# Computed mutations in a minibinder for a bacterial RNase III domain-containing protein

The target is an RNase III domain-containing protein from Bacteria.

Target sequence: MSLEENLGYFFFDKRILARSLTRRSYAMEQPQPCAHQEAYSLLGSALIDAVLTEWLIRSGCDSQQDIVFRKIELKQVENLARIGQALEIGYRIKRGAAENQQNVDEQPDVLAETVEAAIAAIYFDGGYSAARQTIQRIFKLEPL

Starting minibinder sequence: DEEVREALKEQKDAVNELLNEVFEILKALFKARRAAEAAGDEDGSDEASEEIDRLIAIYEILKAIRSALREALNQ

Every structure and every effect on binding described here was computed, not measured.

Trial 1. The mutation was Asn74 to Met, near the C-terminal end of the binder's helix 2. It was predicted to bind about as well as the starting design, which stayed the working design. Asn74 had made a backbone hydrogen bond to the target's Arg24 and had touched and hydrogen-bonded to its Glu38. Met74 lost those hydrogen bonds but lay against Glu38, Ala39 and Leu42. The new nonpolar contact may have offset the lost polar ones.

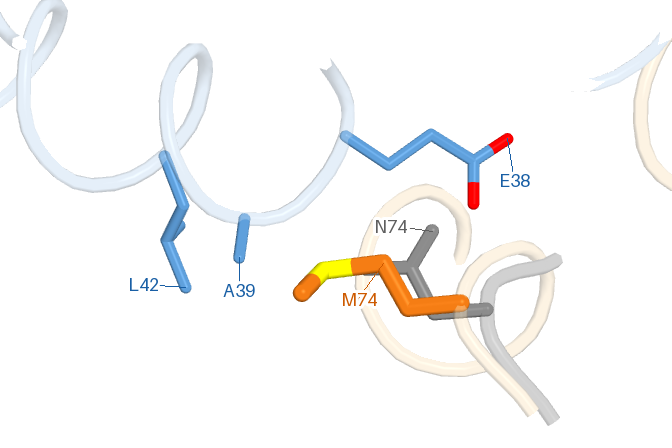
Asn74 to Met, with the old side chain in gray, the new one in orange and the target's Glu38, Ala39 and Leu42 in blue; the old binder is laid onto the new pose. These views use one predicted model apiece and draw its polar contacts as dashes; the text follows the consensus of the predictions, so the two can differ.

Trial 2. The mutation was Phe30 to His, in the second half of helix 1. It was predicted to bind more weakly, so Phe30 stayed. Phe30 had been in contact with the target's Gln65, Asp66 and Phe69, whereas His30 reached only Asp66 and Phe69. The binder's Leu26 also lost its contact with Phe69, and Asn74 its backbone hydrogen bond to Arg24. Histidine is smaller and more polar than phenylalanine, which probably made it a poorer partner for Phe69.

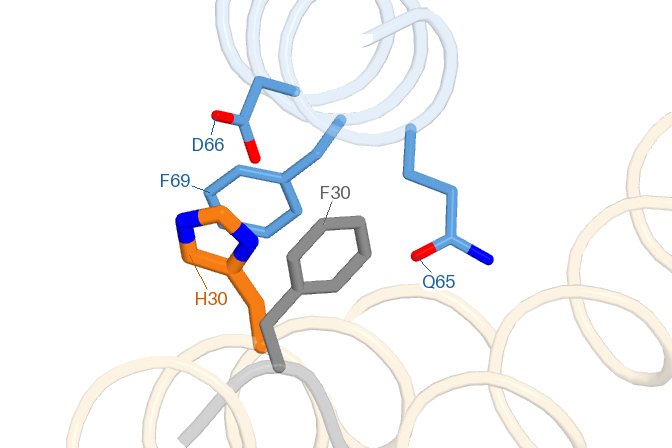
Phe30 to His, with the target's Gln65, Asp66 and Phe69.

Trial 3. The mutation was Asp13 to Asn, in the first half of helix 1. The model gave it no clear gain or loss, and the working design was unchanged. Asp13 had sat near the target's Asp109, a like charge. Asn13 removed that mismatch but made no steady contact of its own, which may be why relieving the repulsion brought no visible benefit.

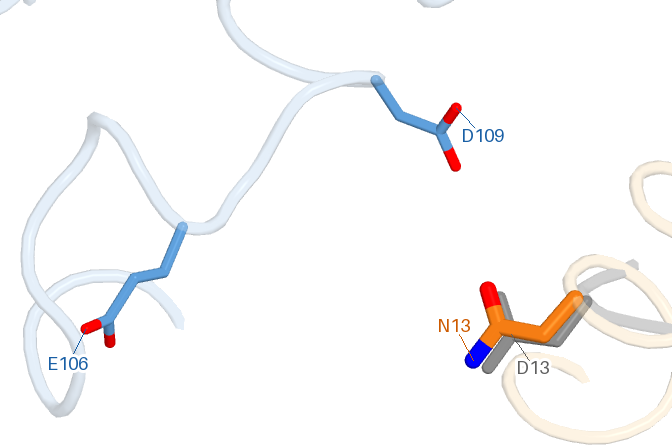
Asp13 to Asn, with the target's Glu106 and Asp109.

Trial 4. The mutation was Phe23 to Gln, midway along helix 1. It was computed to be unfavorable, and Phe23 was kept. The phenylalanine had lain against the target's Phe69, Ile72, Glu73 and Gln76. Gln23 kept Ile72 and Gln76, adding a hydrogen bond to the latter, but lost Phe69 and Glu73. The likely reason is that one polar contact did not make up for the lost aromatic surface.

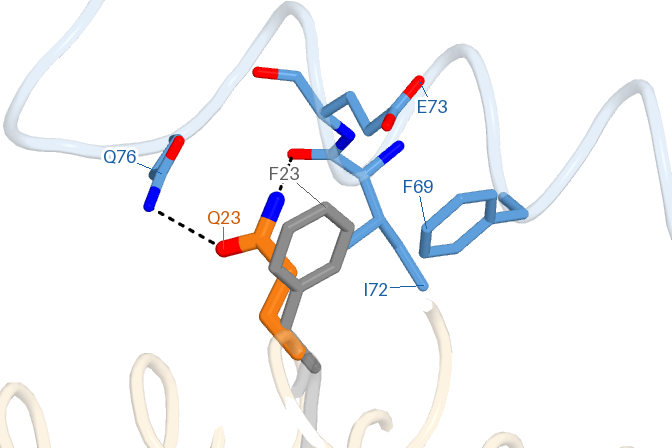
Phe23 to Gln, with the target's Phe69, Ile72, Glu73 and Gln76.

Trial 5. The mutation was Lys27 to Arg, one helical turn beyond Phe23. Its predicted binding was level with that of the working design, which did not change. Both side chains lay along the target's Phe69, and Arg27 added a salt bridge with Glu73. Since positive charge was present before and after, the exchange was conservative, and the extra salt bridge brought no computed advantage.

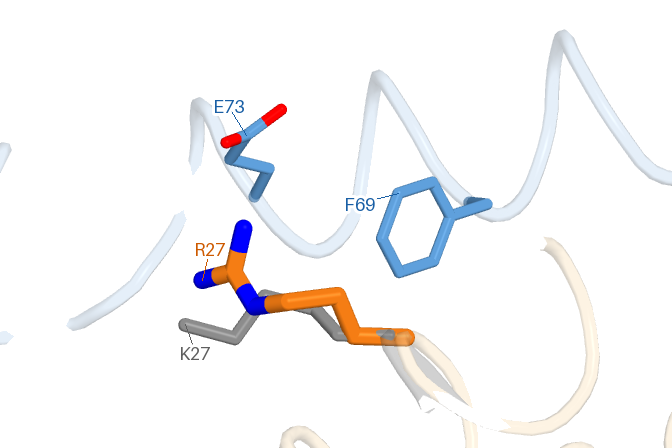
Lys27 to Arg, with the target's Phe69 and Glu73.

Trial 6. The mutation was Lys9 to Gln, in the first half of helix 1. By the model it was neither more nor less likely to bind, and Lys9 remained. The lysine had made only slight contact with the target's Glu106, while Gln9 formed a hydrogen bond to Asp109. The new hydrogen bond may have balanced the loss of a positive charge near these acidic residues.

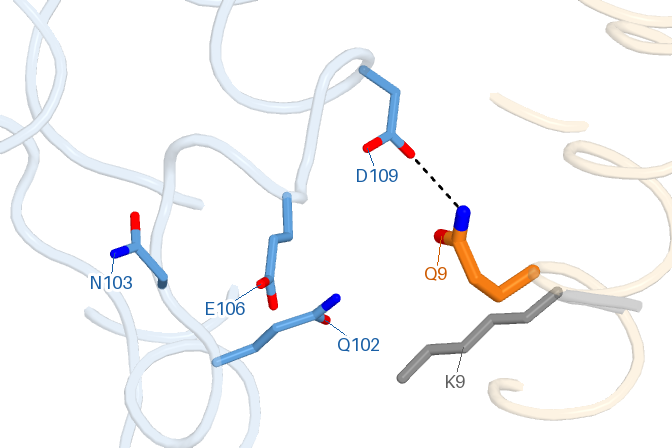
Lys9 to Gln, with the target's Gln102, Asn103, Glu106 and Asp109.

Trial 7. The mutation was Glu2 to Gly, at the start of helix 1. No real change in binding was predicted, and the working design stood. Neither residue held a steady contact with the target, so the position probably lies too far from the interface to matter much.

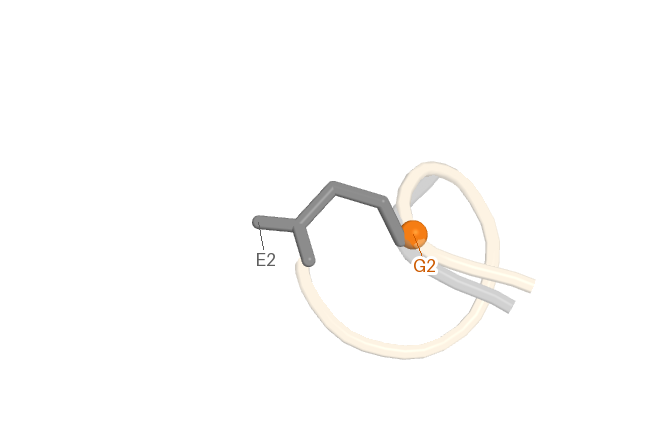
Glu2 to Gly, with the old binder laid onto the new pose and no target residue close enough to be drawn.

Trial 8. The mutation was Tyr59 to Trp, in the middle of helix 2. It was computed to be roughly neutral, and Tyr59 was retained. Tyr59 had touched the target's Ile72 and hydrogen-bonded to Gln76. Trp59 kept the first contact and lost the second, while the binder's Arg70 came up against Asp109. An aromatic ring beside Ile72 was common to both versions, which may explain their similar standing.

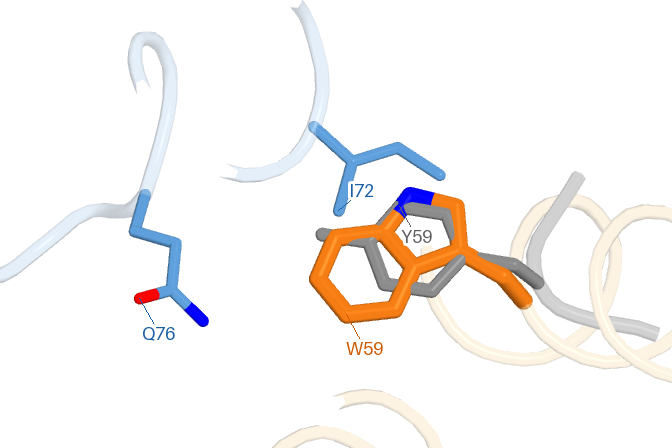
Tyr59 to Trp, with the target's Ile72 and Gln76.

Trial 9. The mutation was Lys12 to Arg, in the first half of helix 1. The predicted effect was too small to separate it from the working design, so Lys12 stayed. The lysine had formed salt bridges with the target's Asp109 and Glu113; Arg12 kept only the one with Asp109. Retaining the positive charge beside an acidic partner probably preserved most of what this position offered.

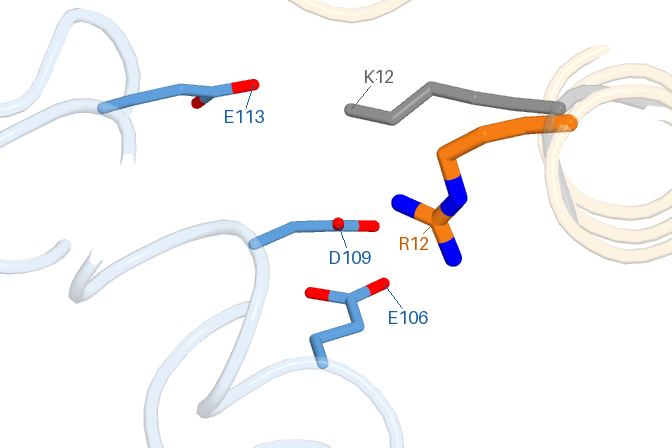
Lys12 to Arg, with the target's Glu106, Asp109 and Glu113.

Trial 10. The mutation was Ile56 to Phe, in the first half of helix 2. It was predicted to bind more tightly, and Phe56 was carried forward in the working design. Ile56 had touched only the target's Val68. The larger Phe56 lay against Gln65, Val68, Phe69 and Ile72, and this broader contact with a largely nonpolar patch is the likely source of the gain.

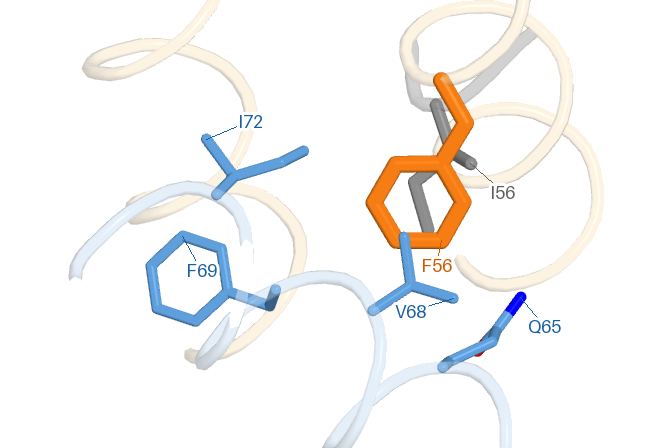
Ile56 to Phe, with the target's Gln65, Val68, Phe69 and Ile72.

Trial 11. The mutation was Arg70 to Trp, near the C-terminal end of helix 2, made alongside Phe56. The result was a predicted loss, and Arg70 was kept. The arginine had formed a salt bridge with the target's Asp109. Trp70 instead touched Glu38 and Glu113 and hydrogen-bonded to Glu113. Giving up a positive charge among acidic residues may account for the weaker result.

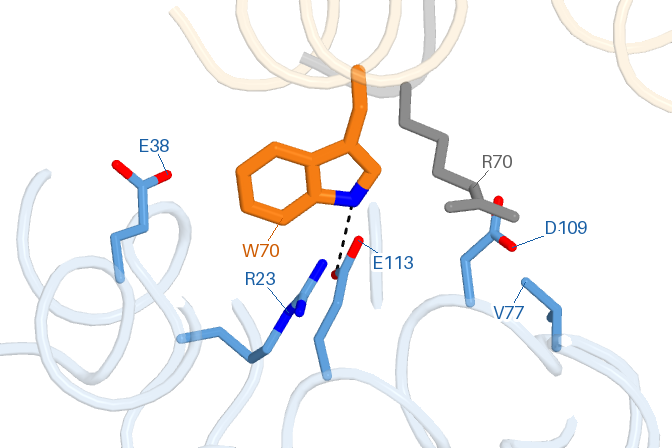
Arg70 to Trp in the design carrying Phe56, with the target's Arg23, Glu38, Val77, Asp109 and Glu113.

Trial 12. The mutation was Glu60 to Phe, one helical turn beyond Phe56. By the model it was more likely to bind, and Phe60 joined Phe56 in the working design. Glu60 had made no steady contact, whereas Phe60 lay against the target's Val68 and Ile72. Replacing a charged side chain with a nonpolar ring beside two nonpolar residues plausibly explains the gain, which came even though the binder's Lys63 now sat near the like-charged Lys75.

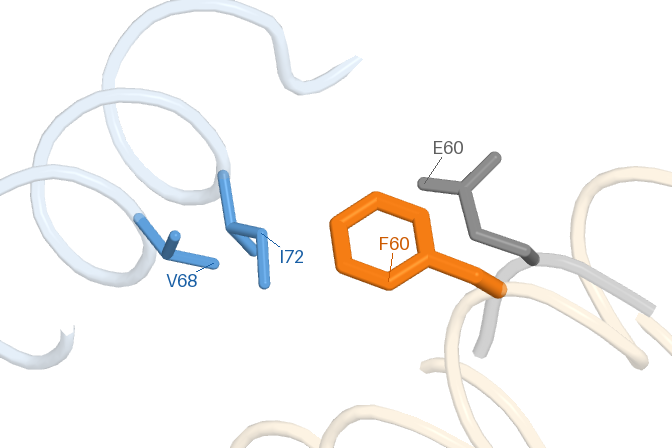
Glu60 to Phe, with the target's Val68 and Ile72.

Trial 13. The mutation was Asn74 to Thr, at the position first examined in trial 1. It was predicted to bind more weakly, and Asn74 remained. In this working design Asn74 had only grazed the target's Arg23, Arg24, Glu38 and Glu113, and Thr74 grazed Arg24 alone. Contacts this slight do not really explain the loss.

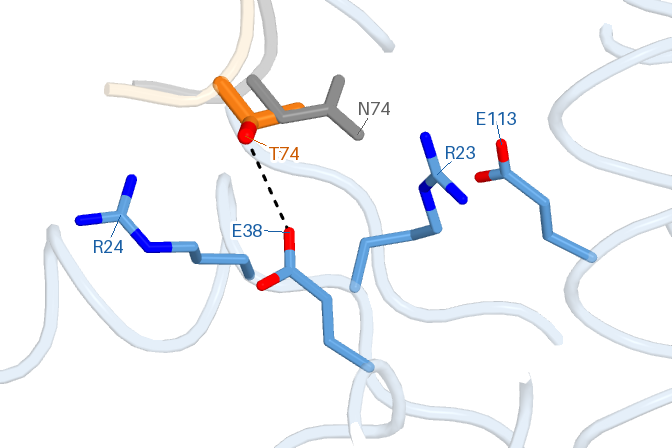
Asn74 to Thr, with the target's Arg23, Arg24, Glu38 and Glu113.

Trial 14. The mutation was Arg70 to Trp again, now with both Phe56 and Phe60 present. This time it was computed to be favorable, and Trp70 was carried forward. Arg70 had formed a salt bridge with the target's Glu113. Trp70 lay against Glu106, Asp109, Val110 and Glu113, with a hydrogen bond to Glu113. Elsewhere, the binder's Arg5 and Arg66 gained salt bridges with Glu106 and Asp109, and Lys63 moved clear of Lys75. Those new salt bridges may have made up for the charge lost at position 70, which did not happen in trial 11.

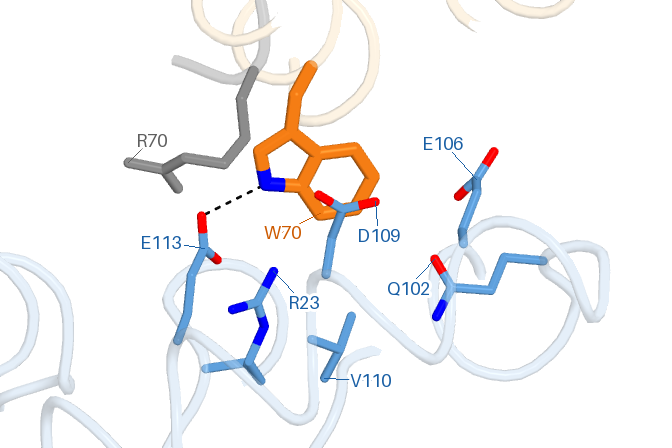
Arg70 to Trp in the design carrying Phe56 and Phe60, with the target's Arg23, Gln102, Glu106, Asp109, Val110 and Glu113.

Trial 15. The mutation was Phe56 to Glu, at the position changed in trial 10. It brought a large predicted loss, and Phe56 was kept. Phe56 had touched the target's Gln65, Val68, Phe69 and Ile72, while Glu56 held on to Val68 alone. The binder's Asn74 also lost a hydrogen bond to Arg23. A negative charge is poorly suited to a mostly nonpolar patch, which probably drove much of the decline.

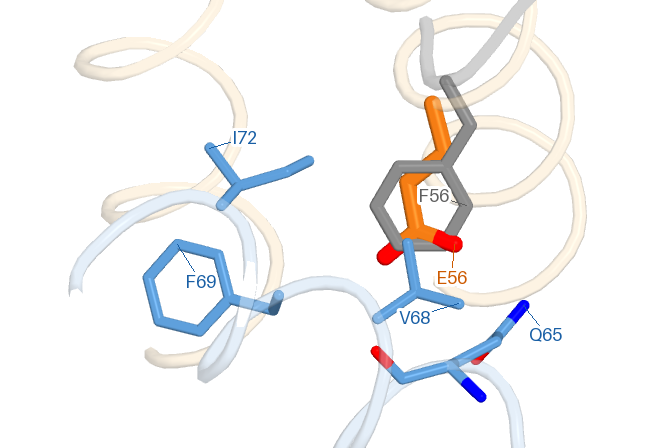
Phe56 to Glu, with the target's Gln65, Val68, Phe69 and Ile72.

Trial 16. The mutation was Ile52 to His, one helical turn before Phe56. It was predicted to bind far more weakly, and Ile52 stayed. Ile52 had rested against the target's Gln65. With His52 the model could not settle on a reliable placement of the binder, so no new contacts can be read. The more polar histidine may fit poorly here, but the cause remains uncertain.

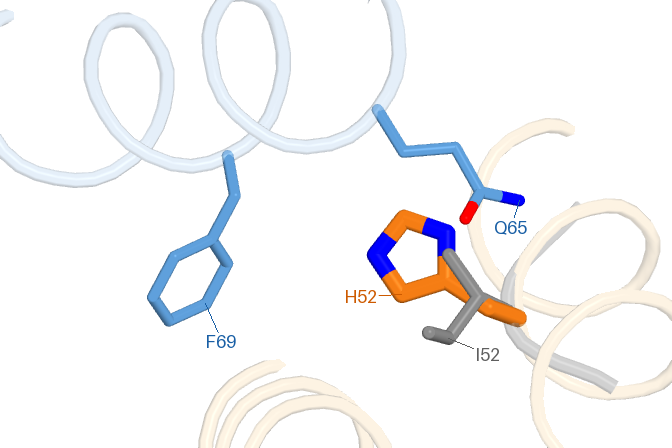
Ile52 to His, with the variant laid onto the earlier design's pose and the target's Gln65 and Phe69 shown.

Trial 17. The mutation was Phe23 to Tyr, at the position examined in trial 4. Binding was predicted to be much the same, and Phe23 was retained. Both rings lay against the target's Phe69, Ile72 and Glu73, and Tyr23 added a hydrogen bond to Glu73. Keeping the aromatic ring probably kept most of the value of this position, with little computed return from the extra hydroxyl.

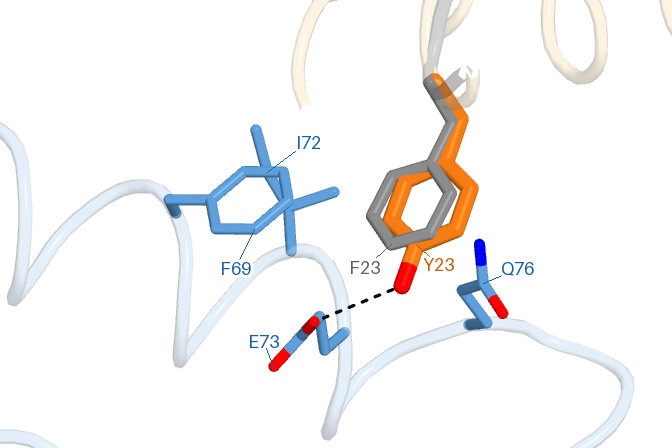
Phe23 to Tyr, with the target's Phe69, Ile72, Glu73 and Gln76.

The best design overall was therefore the one from trial 14, carrying Phe56, Phe60 and Trp70. It was predicted to bind far more tightly than the starting design, and the model placed its interface with confidence.

Final minibinder sequence: DEEVREALKEQKDAVNELLNEVFEILKALFKARRAAEAAGDEDGSDEASEEIDRLFAIYFILKAIRSALWEALNQ

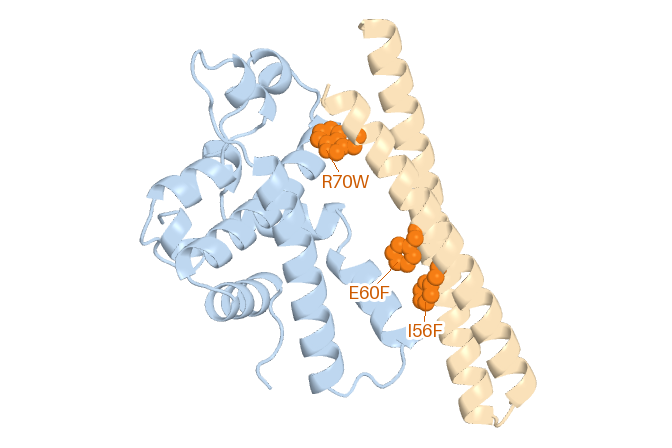
The whole final complex, with the target in pale blue, the binder in pale orange and the side chains that differ from the start as orange spheres.

What this target wants from a binder, as far as the predictions show, is a nonpolar, largely aromatic core facing Gln65, Val68, Phe69 and Ile72. Binder positions 23, 30, 56 and 60 carry much of it. Position 23 favors an aromatic ring, with Phe and Tyr about equal and Gln weaker. Position 30 favors Phe over His. Position 56 favors Phe over Ile, and Glu should be avoided there. At position 60, Phe is preferred to Glu. Ile52 is best left in place, since His was strongly disfavored, although the reason is unclear. Tyr59 and Trp serve about equally well beside Ile72.

Around the core, the target's acidic Glu106, Asp109 and Glu113 favor positively charged partners. Lys and Arg were interchangeable at position 12, and a hydrogen-bonding Gln could stand in for Lys at position 9. Position 70 depends on its surroundings: Trp was unfavorable before Phe60 was present and favorable afterward, alongside new salt bridges from Arg5 and Arg66, so its benefit should not be assumed in other designs. At position 74, Asn and Met looked equivalent in the starting design, while Thr was weaker in a later one, for reasons the contacts leave open. The predictions thus favor filling the nonpolar patch with aromatic side chains, keeping positive charge near the acidic residues, and keeping polar or negatively charged replacements out of the core.